Student: The target is an alanine racemase N-terminal domain-containing protein from Eubacteriales, shown here possibly as a single domain: MIGHLQRNKVKYIIDKVALIHSVDSIRLAETIEKEAAKHNITANILIEVNVAKEESKFGLMPEELDELIDKIKDFNHIQVKGLMTIAPFVENPETNREIFRSLRKLSVDISNKNVDNVNVSILSMGMTNDYTVAVEEGATMVRVGTGIFGARNYAQV

The starting design is a 74-residue minibinder: DDEDEAIVAAMLEELQKNKPVLRQRDGLTVIIPDLGVEMVVDQENGIVTGTIYIENPDDPDDVREVPFSFPLNQ

Structure prediction before any mutation:
Amino acid sequence: MIGHLQRNKVKYIIDKVALIHSVDSIRLAETIEKEAAKHNITANILIEVNVAKEESKFGLMPEELDELIDKIKDFNHIQVKGLMTIAPFVENPETNREIFRSLRKLSVDISNKNVDNVNVSILSMGMTNDYTVAVEEGATMVRVGTGIFGARNYAQV
Amino acid sequence: DDEDEAIVAAMLEELQKNKPVLRQRDGLTVIIPDLGVEMVVDQENGIVTGTIYIENPDDPDDVREVPFSFPLNQ
């Protein structure tokens, strides 16, 4: 689940997805915990961080991350697998390098907290235009659109 | 779906043009959201493995998973 997830939608998807990429608030994490508990499952999540600090974008502000982890450490039905960020589109992919480096540094900081249900193995960052820079900075998961190949994006079956 | 597999193969071929960068990350996961594809590039074993997720627009609970694998070009 890559897009923004509203709290009232959690109950419809909690038992159907292997990884929720877009957890960007304490309230959303609490909702996921409650719904996962009802199904007696553990939800795997990535925390979406607004590293660029763009006010119109989704994602937890970096300074809020410690508080979210402090809440999640007591949850029994959530496993944090890593962090995610969506960098702005830029013509020169090197412009986004510091954003990707900052997310990796945040992942190291979280790993150093040694929280039992937080095992940061995934850095989901980098898209069609900047994924090579993201991989250089430690991305383990990238998102590439069909536009890189000139393919018809609306091909219907 | 043969068309979807051909598109994934074309995307992998383009990614292989950046092979030196891909070698920096063993087991890179590549998601192609427009196609509902997730795949892992296994540089060590020379293989790509993945899944095509096909959604039913009339029933959001009906998602079909189609596994695929193919070798990396040498």

Where do they meet?

Tutor: The binder's first strand pairs with the target strand running from M141 to V144, while its first two helices lie against target residues including Y131, V135, I148 and F149. All structures and binding effects here are computed predictions, not measurements.

Student: Binder R25, in the second helix, hydrogen-bonds to the backbone of target G138 and A139 and rests on T140. Give me a call on R25S: keep, cut, or indifferent?

Tutor: Cut; predicted binding worsens. The candidate has no reliable pose. Serine is probably too short to reach that loop.

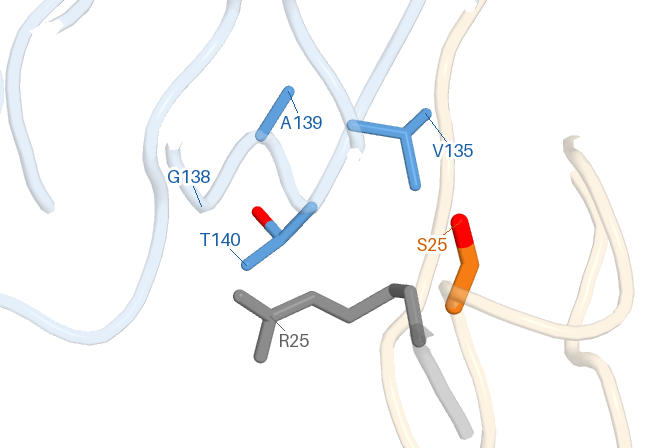
R25S laid onto the earlier pose, with the old side chain gray, the new one orange, and target V135, G138, A139 and T140 blue. Here and below, any dashes link polar atoms that lie close in one sampled model; the text goes by what most predictions agree on, which may be fewer bonds.

Student: Binder I31 pairs its backbone with target V142 and V144 and packs against I2, M141 and R143. Binder D34 hydrogen-bonds to target T146. Does I31V with D34F give the target a stronger partner than the running best?

Tutor: No, a far weaker one is predicted, without a dependable pose. Valine offers less packing surface and phenylalanine cannot make aspartate's hydrogen bonds, so either could be responsible.

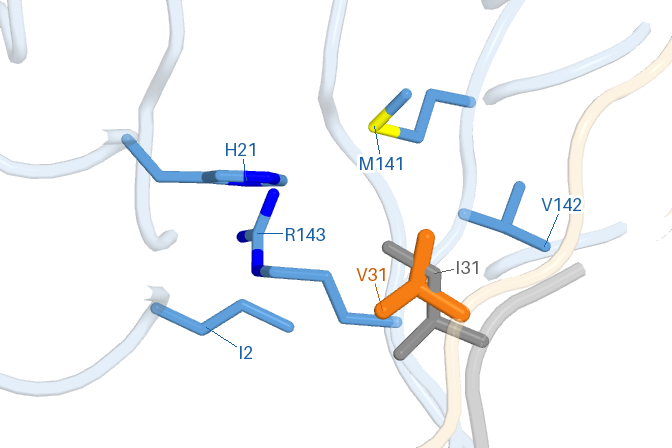
I31V beside target I2, H21, M141, V142 and R143.

Student: Binder L22 has no lasting contact, and R25 holds the target's G138 to T140 loop. Say whether L22K with R25E raises binding.

Tutor: It doesn't; it lowers predicted binding, and the placement becomes uncertain. Glutamate cannot donate hydrogen bonds to backbone carbonyls as arginine can, though L22K may also contribute.

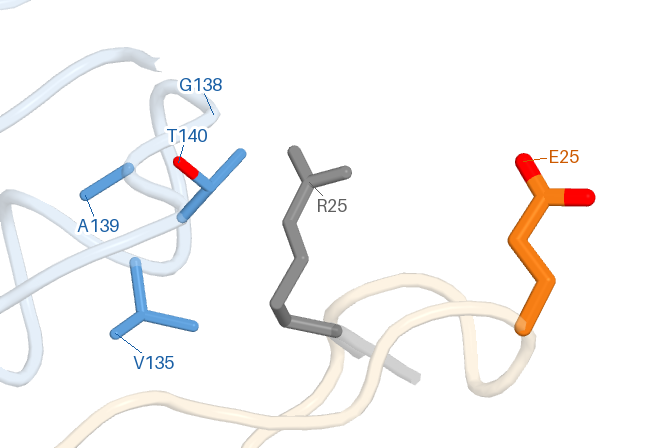
R25E laid onto the earlier pose, near target V135, G138, A139 and T140.

Student: Neither E13 in the binder's first helix nor P20 in its second touches the target steadily. With E13R and P20H, does the binder become less sticky?

Tutor: No, it is predicted to become stickier, and this becomes the running best. H20 packs and hydrogen-bonds with target Y131, while R13 finds no steady partner. The pose shifts, bringing binder L15 and I32 onto target F149. Histidine's polar ring is a plausible cause, but the mutations come together.

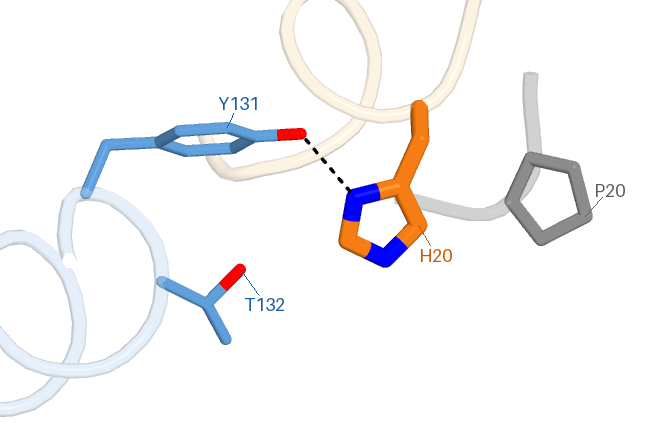
P20H near target Y131 and T132, with the old binder laid onto the new pose.

Student: Binder L35, in a loop, leans on target T146. Keep, cut, or indifferent on L35D?

Tutor: Cut; predicted binding worsens sharply, and no trustworthy pose emerges. A charged group likely suits this spot poorly, since it must shed water to sit where leucine packs.

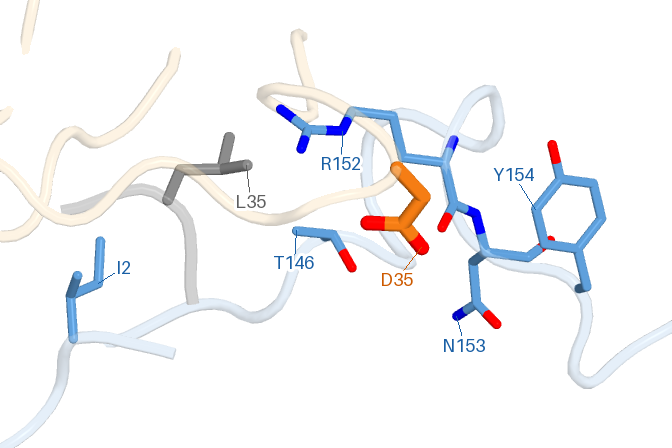
L35D laid onto the earlier pose, near target I2, T146, R152, N153 and Y154.

Student: Binder K17, between the first two helices, only grazes target F149. Does K17P make a stronger partner?

Tutor: Yes, a stronger one in the prediction, so it joins E13R and P20H in the running best. P17 has no steady contact itself. The pose moves: binder N18 reaches target V144 and binder V21's backbone bonds to target Y131, while binder L15 and I32 leave target F149. Proline may stiffen the loop favorably.

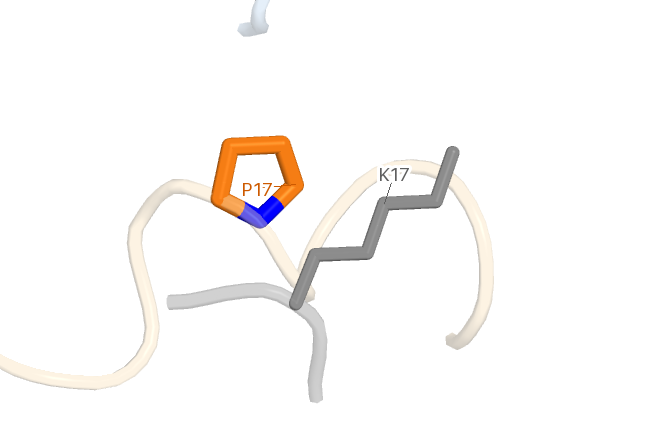
K17P with the old binder laid onto the new pose and no target residue close enough to draw.

Student: Next door, binder N18 packs on target V144 and hydrogen-bonds to the G145 backbone. Say whether N18M raises binding.

Tutor: It doesn't; computed binding falls. M18 lies against target Y131 instead, and the shifted pose pulls binder Q24 off target Y131 and V135. Methionine lacks asparagine's amide, which may help position the loop.

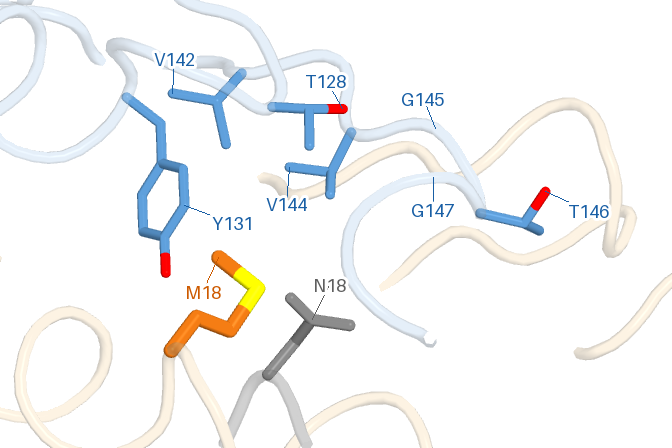
N18M among target T128, Y131, V142, V144 and G145.

Student: Binder R25 now rests on target V135 and bonds to the A139 backbone. With R25K, is the binder less sticky?

Tutor: Yes, much less sticky, by prediction. K25 holds no steady contact, and the pose shifts. Positive charge alone seems insufficient; arginine's longer reach and flat, hydrogen-bonding tip probably matter in this pose.

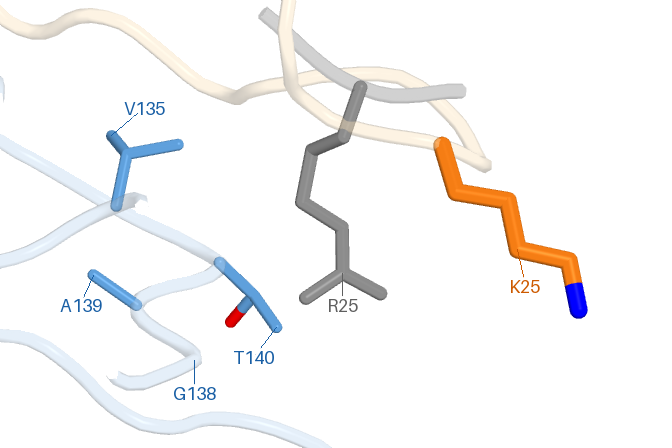
R25K near target V135, G138, A139 and T140.

Student: Binder V30, on the pairing strand, touches target V142. What is your call on V30F?

Tutor: Indifferent; predicted binding is about flat, so V30 stays. F30 reaches target I148 as well as V142. Binder L15, N18 and L22 move onto target F149, but binder V21 loses target Y131. The gains and losses may cancel.

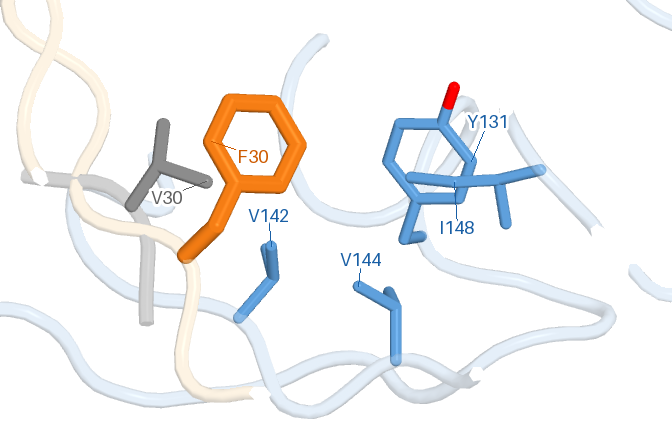
V30F beside target Y131, V142, V144 and I148.

Student: Binder E14 brushes target T146, and binder I32 brushes target V144, G145 and T146. Does E14F with I32V make a stronger partner?

Tutor: No, the predicted partner is far weaker. F14 packs against target Y131, V144 and I148, and V32 against T146 and F149. The pose shifts, separating binder V21 from target Y131. The new packing may displace a better arrangement, but neither mutation can be singled out.

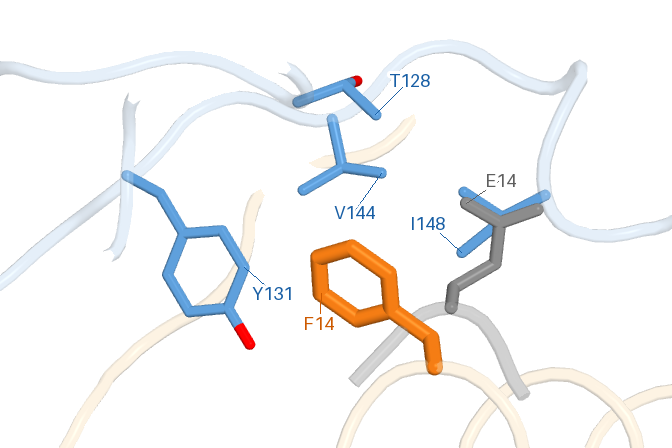
E14F near target T128, Y131, V144 and I148, with the old binder laid onto the new pose.

Student: Binder V21 packs against target Y131 and V144, with a backbone bond to Y131. Binder L28 covers target V135, T140 and V142. Say whether V21L with L28M raises binding.

Tutor: It doesn't; it lowers predicted binding substantially. In a shifted pose, L21 keeps the packing but loses the bond, and M28 retains only target V142. Both remain hydrophobic, so shape is the likely problem at one position or both.

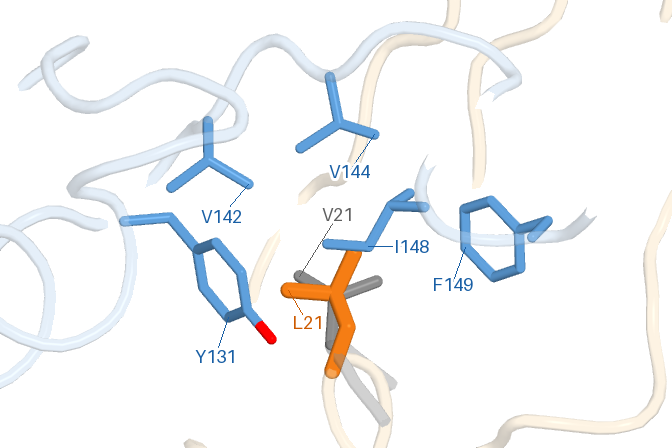
V21L among target Y131, V142, V144, I148 and F149.

Student: Binder E14 skims target T146, while binder I31 pairs with the target strand and packs on I2, M141 and R143. With E14I and I31Y, is the binder less sticky?

Tutor: Yes, less sticky in the model. I14 settles on target T146. Y31 keeps the strand pairing and target I2 and R143, but loses M141. The ring may fit less snugly, although E14I could also be responsible.

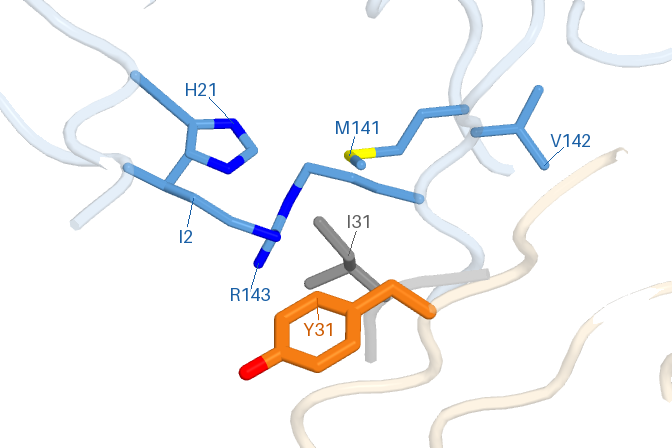
I31Y beside target I2, H21, M141, V142 and R143.

Student: Binder Q24, in the second helix, lies on target Y131 and V135 and hydrogen-bonds to T132. Keep, cut, or indifferent on Q24K?

Tutor: Cut; expected binding worsens. K24 preserves the packing but not the bond. Binder H20 gains a hydrogen bond to target Y131 as binder V21 loses one. A neutral amide may suit target T132 better than a charge does.

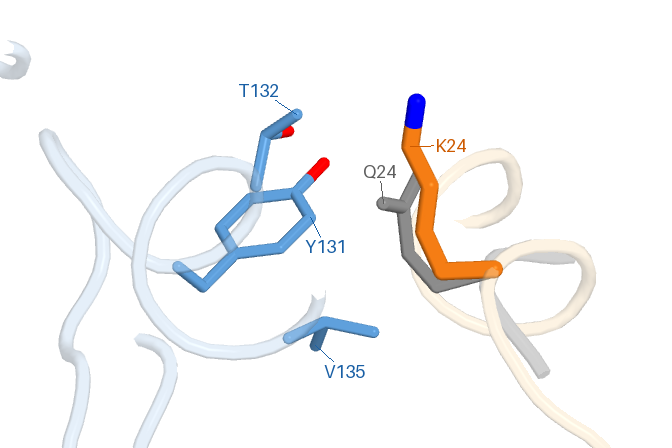
Q24K near target Y131, T132 and V135.

Student: Binder V21 sits on target Y131 and V144, and binder D34 lightly touches target G145 and T146. Does V21I with D34R make a stronger partner?

Tutor: No, a weaker one is predicted. I21 adds target V142 but loses the backbone bond to Y131, and R34 has no steady contact. Extra bulk at position 21 may nudge the helix, but the pairing leaves that uncertain.

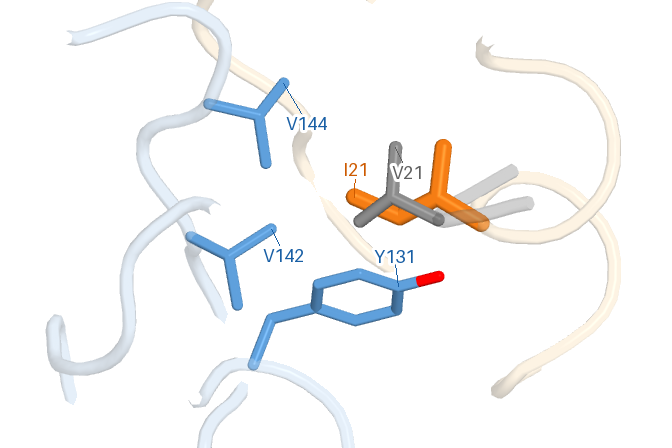
V21I beside target Y131, V142 and V144.

Student: Binder H20 packs on target Y131, and binder L35 on target T146. Say whether H20G with L35N raises binding.

Tutor: It doesn't; predicted binding drops steeply, leaving no convincing pose. Glycine removes the ring and can loosen a helix, while asparagine makes position 35 polar, as aspartate does. Either could hurt.

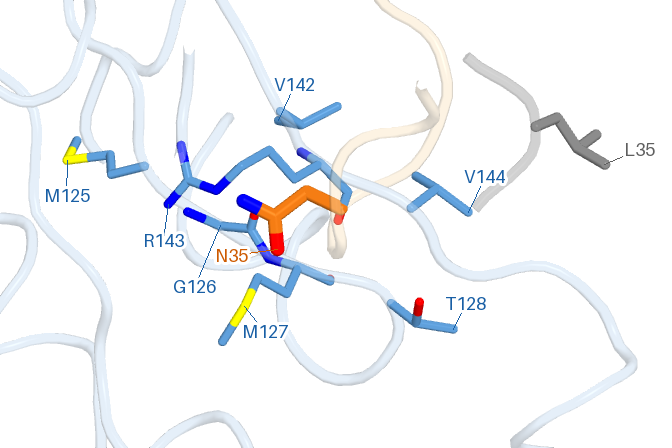
L35N laid onto the earlier pose, near target M125, G126, M127, T128, V142, R143 and V144.

Student: Take binder H20 alone, still against target Y131. With H20L, is the binder less sticky?

Tutor: Yes, the prediction makes it far less sticky. L20 finds no steady partner, and the pose shifts. This suggests that histidine's ring or polarity helps here in a way that hydrophobic bulk cannot replace.

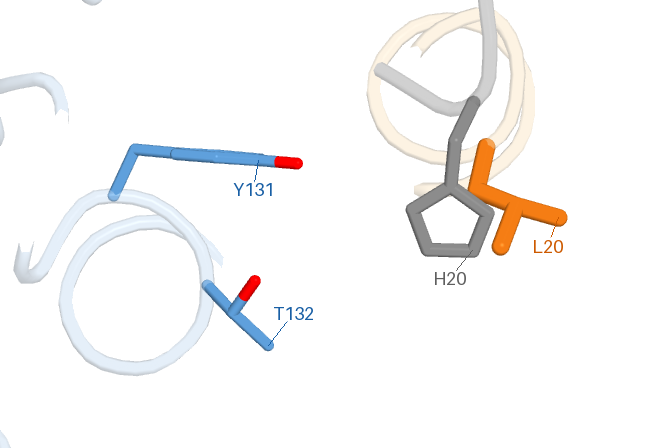
H20L near target Y131 and T132.

Student: Binder R25 still touches target V135 and the A139 backbone. Give me a call on R25Y.

Tutor: Keep; predicted binding improves, making this the running best. Y25 packs against target Y131, V142, V144 and I148. The pose shifts, placing binder L15 and N18 on target F149 and moving binder V21 from target Y131 to I148. The broad ring probably pays by covering a hydrophobic patch, which serine, glutamate and lysine are poorly suited to do.

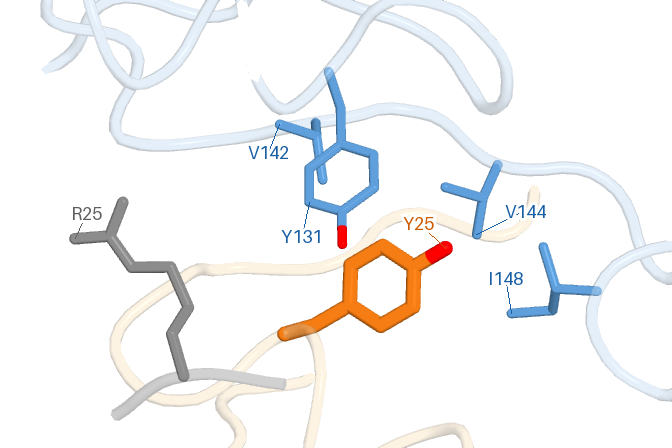
R25Y among target Y131, V142, V144 and I148, with the old binder laid onto the new pose.

Student: Binder L28, on the pairing strand, now touches target Y131, V135, T140 and V142. Does L28I make a stronger partner?

Tutor: No, a much weaker one is predicted, so L28 stays. I28 keeps target V135 and V142 but loses Y131 and T140. Branching nearer the backbone probably spoils the fit. Methionine also covers less here, consistent with a preference for leucine's shape.

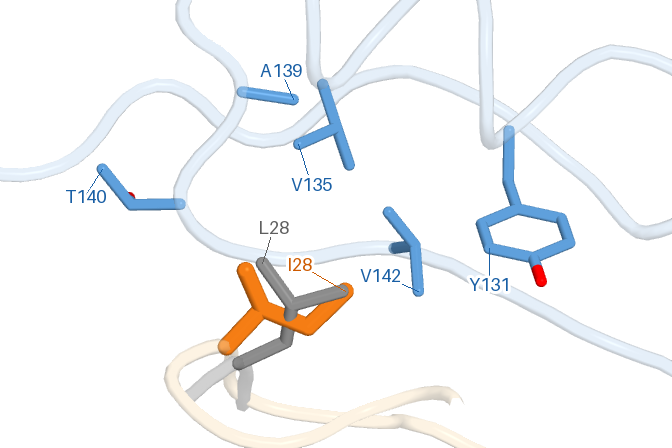
L28I near target Y131, V135, A139, T140 and V142.

Student: Which design is best overall?

Tutor: The one carrying E13R, K17P, P20H and R25Y, with a confidently modelled interface and far better predicted binding than the start: DDEDEAIVAAMLRELQPNKHVLRQYDGLTVIIPDLGVEMVVDQENGIVTGTIYIENPDDPDDVREVPFSFPLNQ

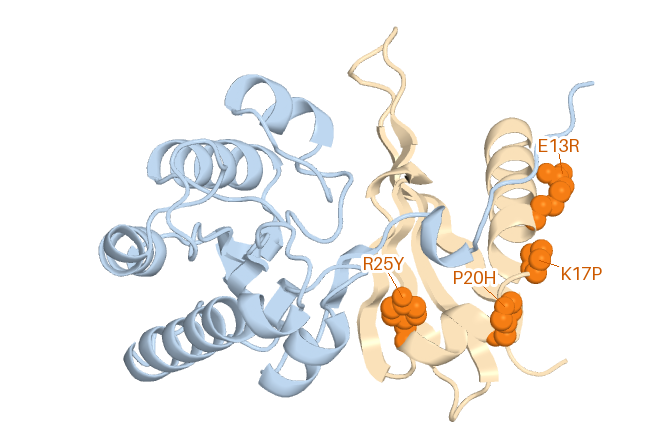
The whole final complex, with the target pale blue, the binder pale orange, and side chains that differ from the start as orange spheres.

Student: What does this target want from a binder?

Tutor: The predictions favor a paired strand flanked by well-fitted hydrophobic side chains. Binder T29 and I31 make backbone bonds to target T140, V142 and V144. An aromatic Y25 and a leucine at 28 cover the patch around target Y131 and V142. Binder L15, N18, V21, L22 and I32 gather on target F149, and binder L35 rests on target T146. Farther along, binder E38 hydrogen-bonds to target H21, while binder Y53, P60, D61, V63 and E65 meet the target's N-terminal region.

They also favor proline at binder position 17, perhaps for loop shape. Before R25Y shifts the pose, they prefer H20 to leucine, N18 to methionine and Q24 to lysine, although H20 and Q24 make no steady contact in the final model.

They disfavor serine or lysine at 25, isoleucine at 28 and aspartate at 35. Changes at 14, 21, 31 and 34 fare poorly too, but only in paired mutations. Added hydrophobic bulk seems to help only where it fits without sacrificing an equally useful contact.